# Reading the interface of a minibinder and an acetyltransferase

Our starting design is a 68-residue minibinder that lays its strands and its C-terminal end against a GCN5-related N-acetyltransferase from Puniceispirillum. Structures and outcomes here are all computed, and no measurement confirms that binding moves in the predicted direction.

Target sequence: MTEITTKRLILRQATSRDKSTLVREIGAWDVARWLTRVPYPYTEHHADEFLHIIKDQPFNINIFRQHKLIGGVVLTTDADTQSYELGYWLGASHWGHGYATEAARAFLDIVQKTLDATYIKASYITGNEASAHVLNKLGFQETGTEETYCLPRKKMVTCVTLRLATNI

Starting binder: GEVLVKQIIVEHGPFTFDFKFYRKGKYYVLKKNGEQIDILTKRQYRRIVDIVIKAQKDGLLLEYVSPF

Structure prediction before any mutation:
Amino acid sequence: MTEITTKRLILRQATSRDKSTLVREIGAWDVARWLTRVPYPYTEHHADEFLHIIKDQPFNINIFRQHKLIGGVVLTTDADTQSYELGYWLGASHWGHGYATEAARAFLDIVQKTLDATYIKASYITGNEASAHVLNKLGFQETGTEETYCLPRKKMVTCVTLRLATNI
Amino acid sequence: GEVLVKQIIVEHGPFTFDFKFYRKGKYYVLKKNGEQIDILTKRQYRRIVDIVIKAQKDGLLLEYVSPF
């Protein structure tokens, strides 16, 4: 995937130059506790695995502002249903400026042109009102709830599930 | 206790991801490289095993192989 440019952001894959920033930003408890799949504590070894793996995953990219990594956005696939799921995160000091919506919108616009999908899934842990607002702005509609293991919290949590119908 | 019922090793470049599935009552505990990363119903267990096997065979790094 080539890089995506928005009004304020560049979406591209992280490299080893970004590793210390990645570890600091995603590994903060205020961020990680809302992400069910992020190991905690998030270590440099976890980041090394990530940086290697994304080379084969063109839809697993990071959000940059003024040459600094501030978050990530990813589309994963569900092998059973041939559906896709949007995930995203921002470092806590970057919240409150519309960056998540800006990044995810641009990402989804490219994804819809590239993939033949009927809908895209998303979810957030209950109580994450910021994520609820972002997904609502992107046009996701709630479909229910599910119980999910939250790796940082080491317990089951309730997630709100949502879908976005794609315009092919 | 947990009873190990399935192990799938996924190798990708210099990295090895050791997925172990343990039955615990009516649920399954998933560990990756010794760390518990999920608790699954039987239906989820069957689906996730297929996902991990596909990652092993095809090199497709889906949700359980690729950390954020």
């Amino acid at each position: 995937m080539t890089e995506i440019t928005t009004k304020r952001l560049i979406l591209r894959q992280a490299t080893s130059r970004d590793k210390s920033t990645l570890v600091r930003e995603i590994g903060a408890w205020d961020v990680a506790r809302w992400l069910t799949r992020v190991p905690y504590p998030y270590t440099e070894h976890h980041a090394d695995e990530f940086l290697h793996i994304i080379k084969d995953q063109p839809f697993n990219i990071n959000i940059f502002r003024q040459h600094k990594l501030i978050g990530g956005v990813v589309l994963t696939t569900d092998a059973d249903t041939q559906s896709y799921e949007l995930g995203y995160w921002l470092g806590a000091s970057h919240w409150g400026h519309g960056y998540a919506t800006e990044a995810a919108r641009a990402f989804l616009d490219i994804v819809q042109k590239t993939l033949d999908a009927t809908y895209i899934k998303a979810s957030y842990i209950t109580g994450n009102e910021a994520s609820a607002h972002v997904l609502n702005k992107l046009g996701f509609q709630e479909t229910g709830t599910e119980e999910t293991y939250c790796l940082p919290r080491k317990k089951m949590v309730t997630c709100v599930t949502l879908r976005l119908a794609t315009n092919i | 206790g947990e009873v190990l019922v399935k192990q799938i090793i996924v190798e990708h470049g210099p990295f090895t991801f050791d997925f172990k599935f343990y039955r615990k009552g009516k649920y399954y505990v998933l560990k990756k490289n010794g760390e518990q990363i999920d608790i699954l119903t039987k239906r989820q267990y069957r689906r996730i095993v297929d996902i991990v096997i596909k990652a092993q065979k095809d090199g497709l790094l889906l949700e359980y192989v690729s950390p954020f």

The binder's His12, Pro14, Phe15 and Phe17 meet a target helix running from His45 to Asp56. Its fourth strand rests against the target's Tyr149, Leu151 and Met156, while its second helix and tail reach toward the target's Arg37 and Ile26.

We compare each variant with the template, meaning the best design so far. Substitutions are always in the binder, and carry forward only when they give us a new template.

## 1. V65I

Val65, in the binder's second helix, grazes the target's Ile53. Lengthen it to isoleucine and computed binding stays about level, so we keep the template. Ile65 finds no steady partner, which may be why the extra carbon buys nothing.

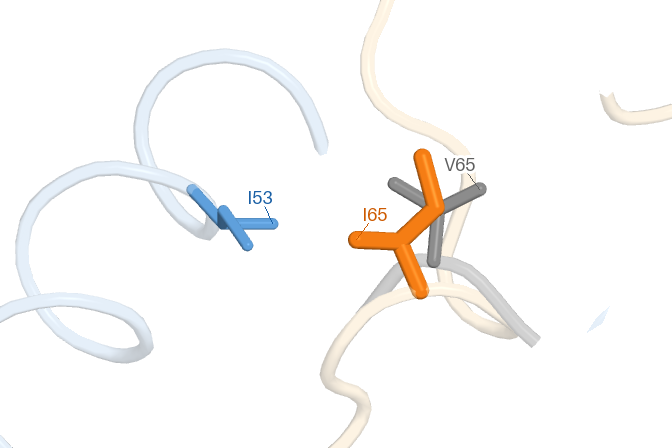
V65I beside the target's Ile53, with the old side chain gray, the new one orange and target residues blue. Dashes in these pictures mark polar contacts in a single prediction; the text counts only contacts that most of the models share.

## 2. Q36F and S66A

Gln36, on the fourth strand, lies against the target's Tyr149 and hydrogen-bonds to it. Ser66, in the second helix, brushes the target's Ile53 and Asn60. Together, these substitutions are predicted to diminish binding.

Phe36 touches the target's Tyr149 and Leu151 without the hydrogen bond, and Ala66 makes only faint contacts. The binder's Ile37 and Ile39 lose their hold on the target's Leu151 and Met156, so the ring may disturb its neighbors, though either substitution could be responsible.

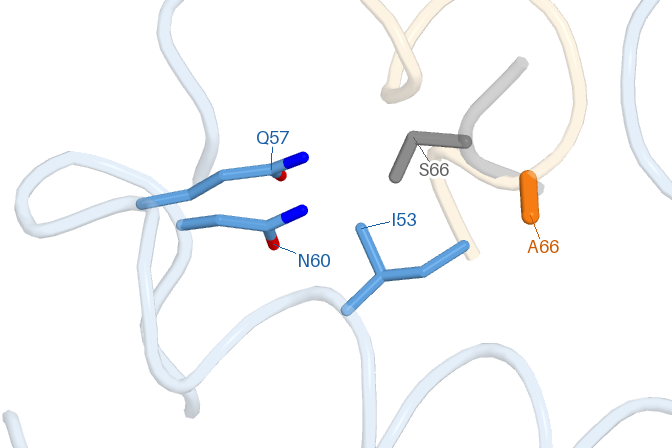
S66A with the target's Ile53, Gln57 and Asn60.

## 3. D38A and K54D

Asp38, on the fourth strand, just reaches the target's Arg37 and Tyr149, while Lys54 in the second helix has no stable partner. Computed binding goes down sharply, and the variant cannot be placed reliably on the target. Both substitutions alter charge, and we cannot yet separate their effects.

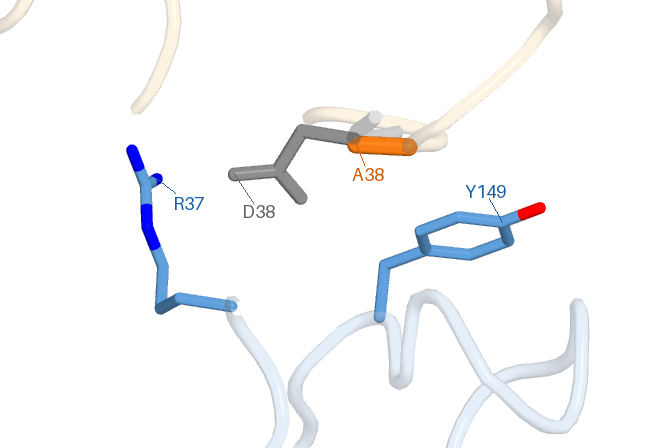
D38A, laid onto the earlier design's pose, with the target's Arg37 and Tyr149.

## 4. K32Y

Lys32 sits on the third strand, in slight contact with the target's Glu49. Tyrosine here is predicted to diminish binding greatly, leaving no convincing binding mode. Perhaps the positive charge matters near that carboxylate, or the ring is too bulky.

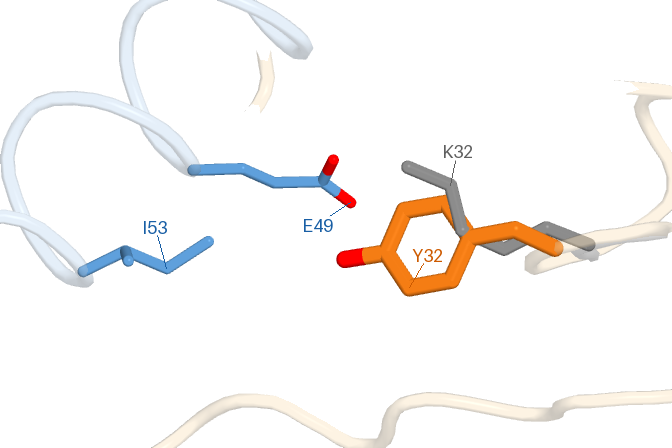
K32Y with the target's Glu49 and Ile53.

## 5. F15Y and K54Y

Phe15, on the second strand, lies across the target's His45, Asp48, Glu49 and His52. Lys54, as we saw, holds nothing steadily. With tyrosine at both positions, computed binding goes down.

Tyr15 loses the target's Asp48, and Tyr54 finds no partner. The added hydroxyl may unsettle the ring's fit along the target helix, but the pair does not isolate that effect.

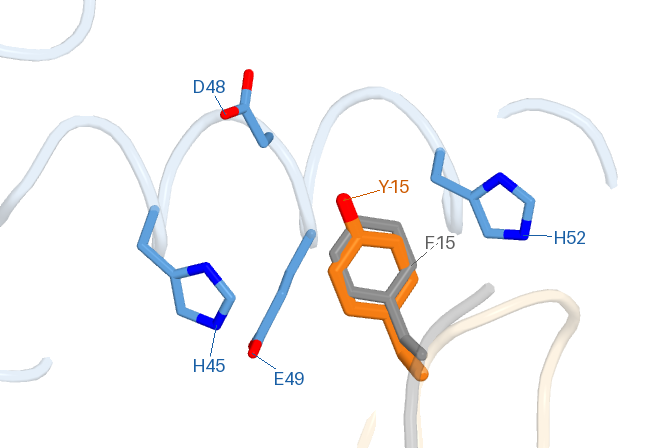
F15Y against the target's His45, Asp48, Glu49 and His52.

## 6. D38A

Now take Asp38 alone, with its light touch on the target's Arg37 and Tyr149. Computed binding goes down steeply, again without a dependable pose. So in this template D38A is enough to cause the drop. An attraction to the arginine might help position the binder, although such faint contacts hardly explain the size of the effect.

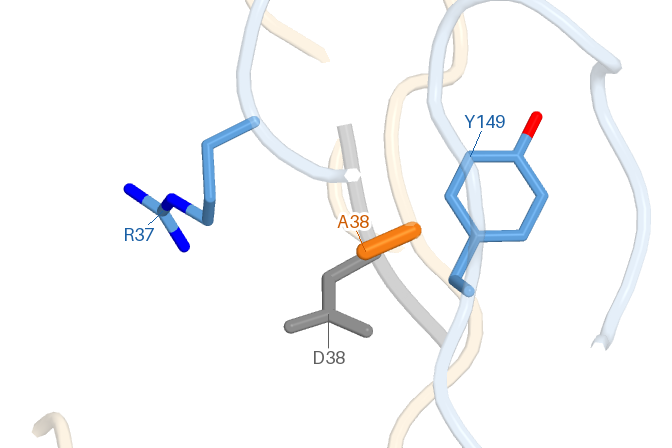
D38A near the target's Arg37 and Tyr149, overlaid on the earlier design's pose.

## 7. N33R

Asn33 occupies a binder loop that skims the target's Glu49. Arginine is predicted to diminish binding severely, and the model settles on no clear placement. A positive charge near a glutamate is evidently not sufficient; the loop may need asparagine to make its turn.

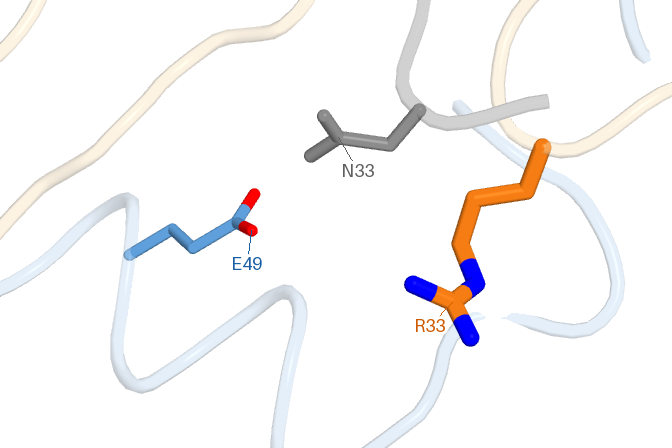
N33R, laid onto the earlier design's pose, near the target's Glu49.

## 8. E63Q and F68Y

Glu63, in the second helix, makes a backbone hydrogen bond to the target's Arg37. The terminal Phe68 nestles against the target's Ile26, Val38 and Val74, with a backbone hydrogen bond to its Tyr42. Computed binding goes up, and this variant becomes the template.

Gln63 now rests on the target's Arg37, while Tyr68 meets the target's Ile26, Phe50 and Trp89. Aromatic neighbors plausibly suit the new ring, but removing the charge at position 63 could matter just as much.

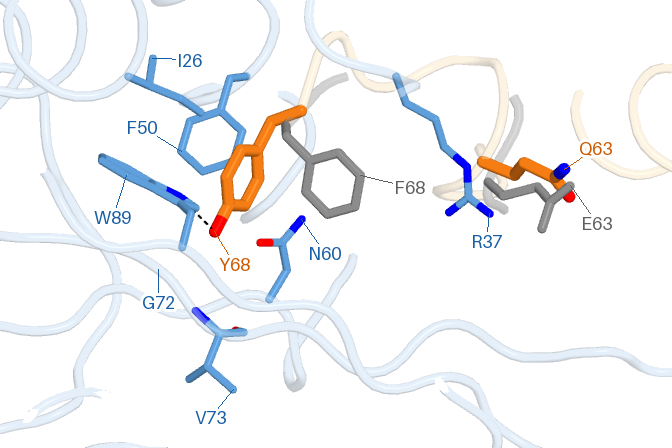
F68Y and E63Q among target residues including Ile26, Arg37, Phe50 and Trp89.

## 9. E35Q and L61R

Glu35, on the fourth strand, leans on the target's Leu151, and Leu61 in the second helix grazes the target's Gln57. This pair is predicted to diminish binding.

Gln35 loosens against the leucine, and Arg61 only brushes the target's Gln57 and Thr77. The binder gains positive charge with no new salt bridge to show for it, which may outweigh contacts gained elsewhere.

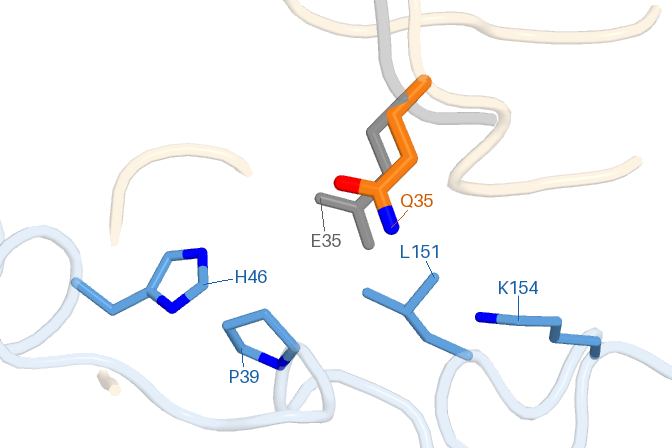
E35Q with the target's Pro39, His46, Leu151 and Lys154.

## 10. V65I

We return to Val65, still barely in reach of the target's Ile53, now in the template carrying Gln63 and Tyr68. This time computed binding goes down.

Ile65 does settle against the target's Ile53, but the binder's Tyr68 leaves the target's Ile26. Extra bulk may displace the tail; in neither template does it help.

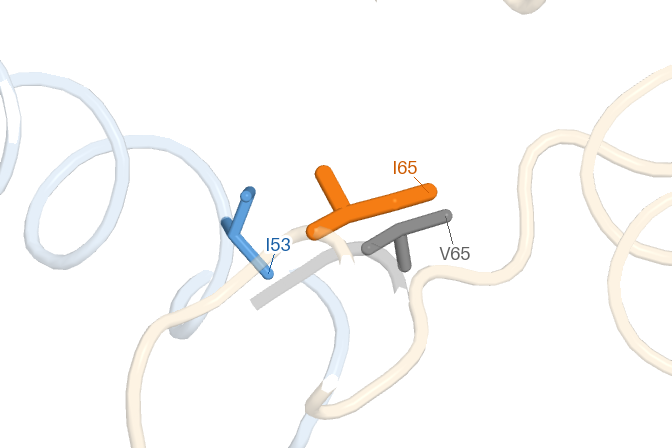
V65I next to the target's Ile53.

## 11. F17L and P67A

Phe17, on the second strand, covers the target's Glu49 and Ile53, and Pro67 in the tail touches the target's Phe50. Replacing both is predicted to diminish binding substantially.

Leu17 scarcely reaches the glutamate and loses the isoleucine, while Ala67 makes a backbone hydrogen bond to the target's Asn60. The missing aromatic face is a likely cause, though the substitutions come together.

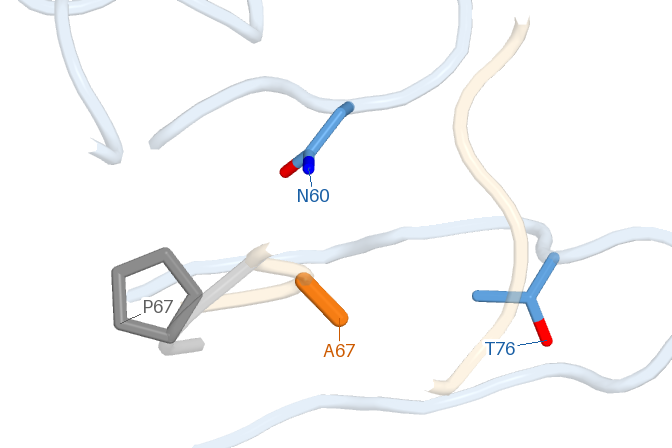
P67A near the target's Asn60 and Thr76, with the old binder laid onto the new pose.

## 12. V65D

What about aspartate in place of Val65, at the edge of the target's Ile53? Computed binding goes down a long way. Asp65 presses against that isoleucine, and shielding a carboxylate from water with a hydrocarbon is probably costly.

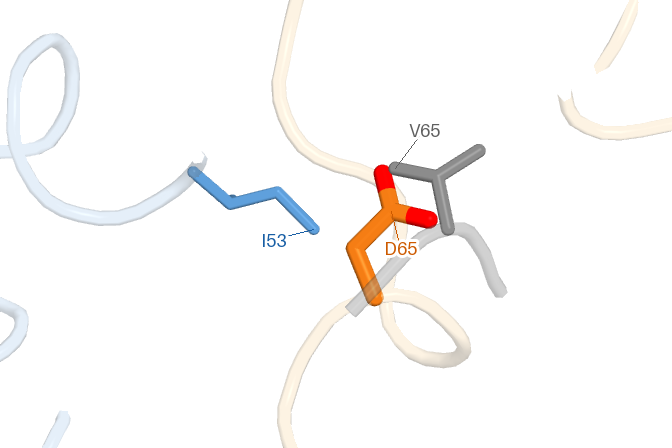
V65D beside the target's Ile53.

## 13. F17R

Here Phe17 alone changes, where it lies over the target's Glu49 and Ile53. Arginine is predicted to diminish binding strongly.

Arg17 keeps both partners and even forms a salt bridge with the glutamate, yet the binder shifts on the target. As with leucine, the likely problem is losing a broad, rigid ring that seats this strand.

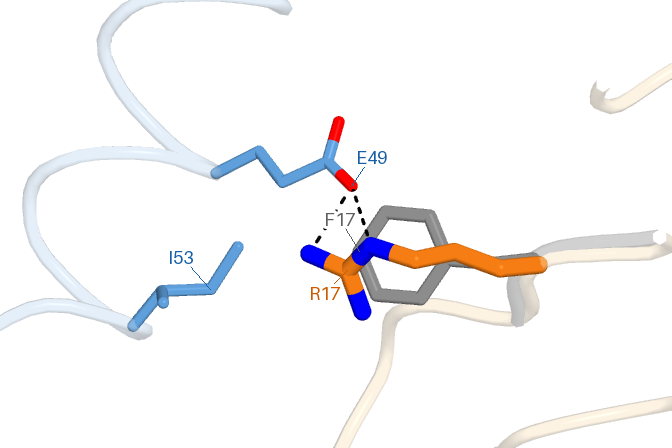
F17R with the target's Glu49 and Ile53.

## 14. V52P and G59N

Val52 lies in the loop before the second helix, and Gly59 within that helix. Neither has a steady target contact. Computed binding goes up by a large margin, giving us a new template.

Pro52 remains without a partner, and Asn59 just grazes the target's Thr77. Elsewhere, the binder's Lys32 forms a salt bridge with the target's Glu49, and its Gln36 regains the hydrogen bond to the target's Tyr149. Both substitutions restrict backbone freedom, so one or both may help hold the binder in shape.

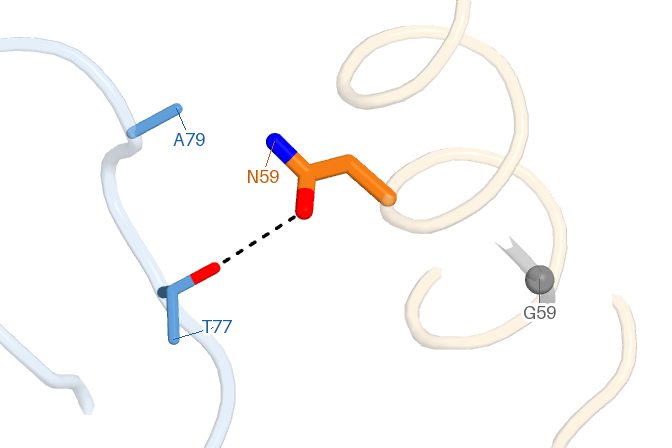
G59N near the target's Thr77 and Ala79, with the old binder laid onto the new pose.

## 15. P67G

In this template, Pro67 sits against the target's Ile26 and Phe50. Glycine is predicted to boost binding, and we carry it forward.

Gly67 only skims the target's Arg37 and Val38, but the binder's Tyr68 recovers the target's Ile26, and its Leu60 reaches the target's Asp78. A flexible hinge may let the terminal ring seat itself better.

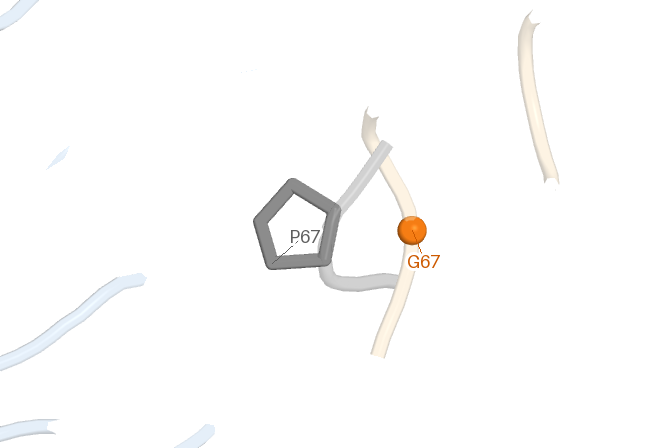
P67G, with the old binder laid onto the new pose and no target residue close enough to draw.

## 16. H12Y and K42E

His12, on the first strand, touches the target's His52 and Ile53 and hydrogen-bonds to its Asp56. Lys42, in the first helix, has no lasting contact. Computed binding is essentially unchanged, and the template stands.

Tyr12 keeps those partners and adds hydrogen bonds to the target's backbone, while Glu42 stays unengaged. Either polar ring seems able to serve, unless the two substitutions offset each other.

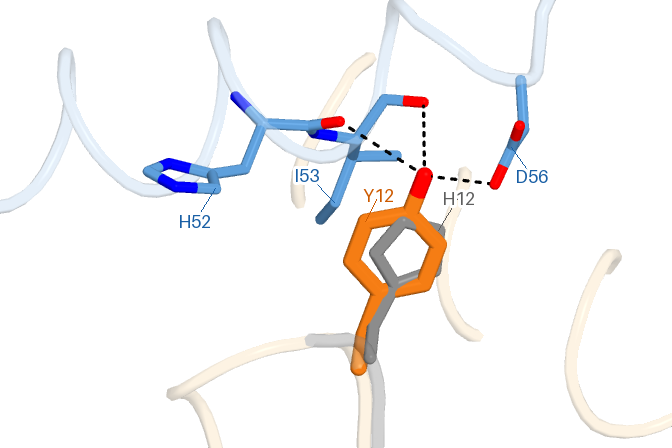
H12Y with the target's His52, Ile53 and Asp56.

## 17. D38A

In the present template, Asp38 brushes only the target's Tyr149. With alanine, computed binding holds about steady, so we do not adopt it.

Ala38 keeps that faint contact. The same substitution was very damaging in the starting design, so perhaps the interface is now anchored well enough elsewhere to do without the aspartate.

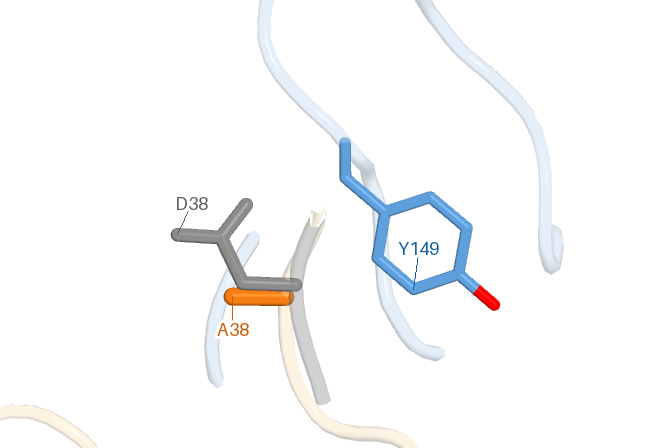
D38A beside the target's Tyr149.

## 18. Q36L

Gln36 now lies against the target's Tyr149 without a hydrogen bond. Leucine leaves computed binding much as it was, and the template stays.

Leu36 reaches the target's Leu151 as well, but the binder's Ile39 loses the target's Met156, as it did in the Phe36 variant. Gains and losses may simply cancel.

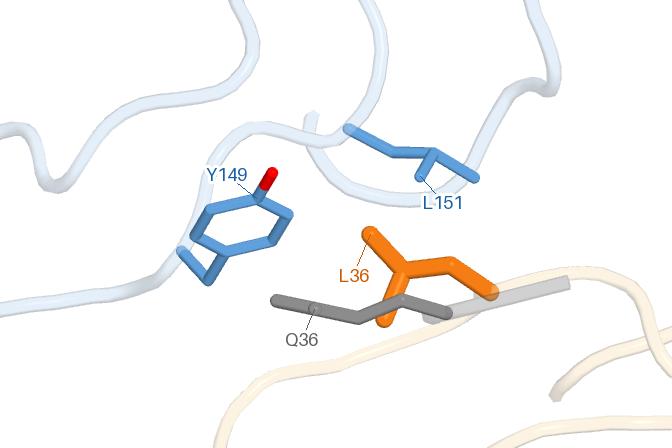
Q36L with the target's Tyr149 and Leu151.

## What this target wants

The best design is variant 15, carrying V52P, G59N, E63Q, P67G and F68Y. Its computed binding is far above that of the start, and its interface is modelled with confidence.

Final binder: GEVLVKQIIVEHGPFTFDFKFYRKGKYYVLKKNGEQIDILTKRQYRRIVDIPIKAQKDNLLLQYVSGY

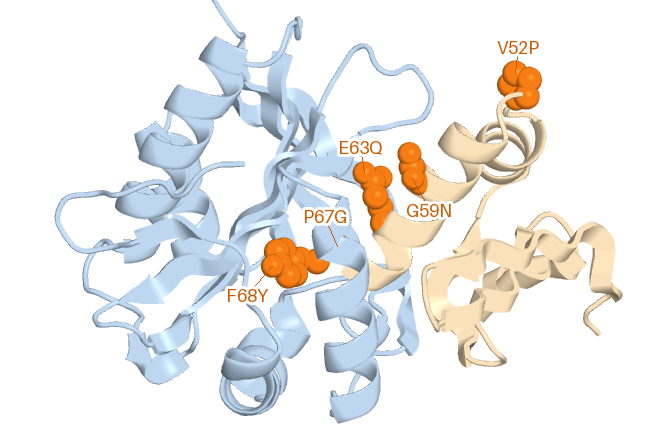
The final complex, with the target pale blue, the binder pale orange and side chains that differ from the start as orange spheres.

Along the target helix from His45 to Asp56, the predictions favor phenylalanine at binder positions 15 and 17, a hydrogen-bonding ring at 12, and lysine at 32 to pair with the target's Glu49. Modestly sized nonpolar side chains, the binder's Leu62 and Val65, cover the target's Ile53. On the fourth strand, Gln36 and Ile39 rest on the target's Tyr149, with leucine tolerated at 36.

At the C-terminal end, they favor an aromatic residue following a flexible glycine. The binder's Tyr68 fits among the target's Ile26, Gly72, Val73, Val74 and Trp89, hydrogen-bonding to the tryptophan and pairing its backbone with the target's Thr36 and Arg37. Neutral polar groups serve nearby: the binder's Gln63 hydrogen-bonds to the target's Thr77, and its Ser66 to the target's Gln57 and Asn60. Pro52 and Asn59 are favored as a pair despite touching little.

The predictions argue against losing the ring at binder position 17, adding bulk or an acid at 65, and placing tyrosine at 32 or arginine at 33. They also caution us that a new salt bridge need not raise computed binding, and that a substitution's effect can depend on the template that receives it.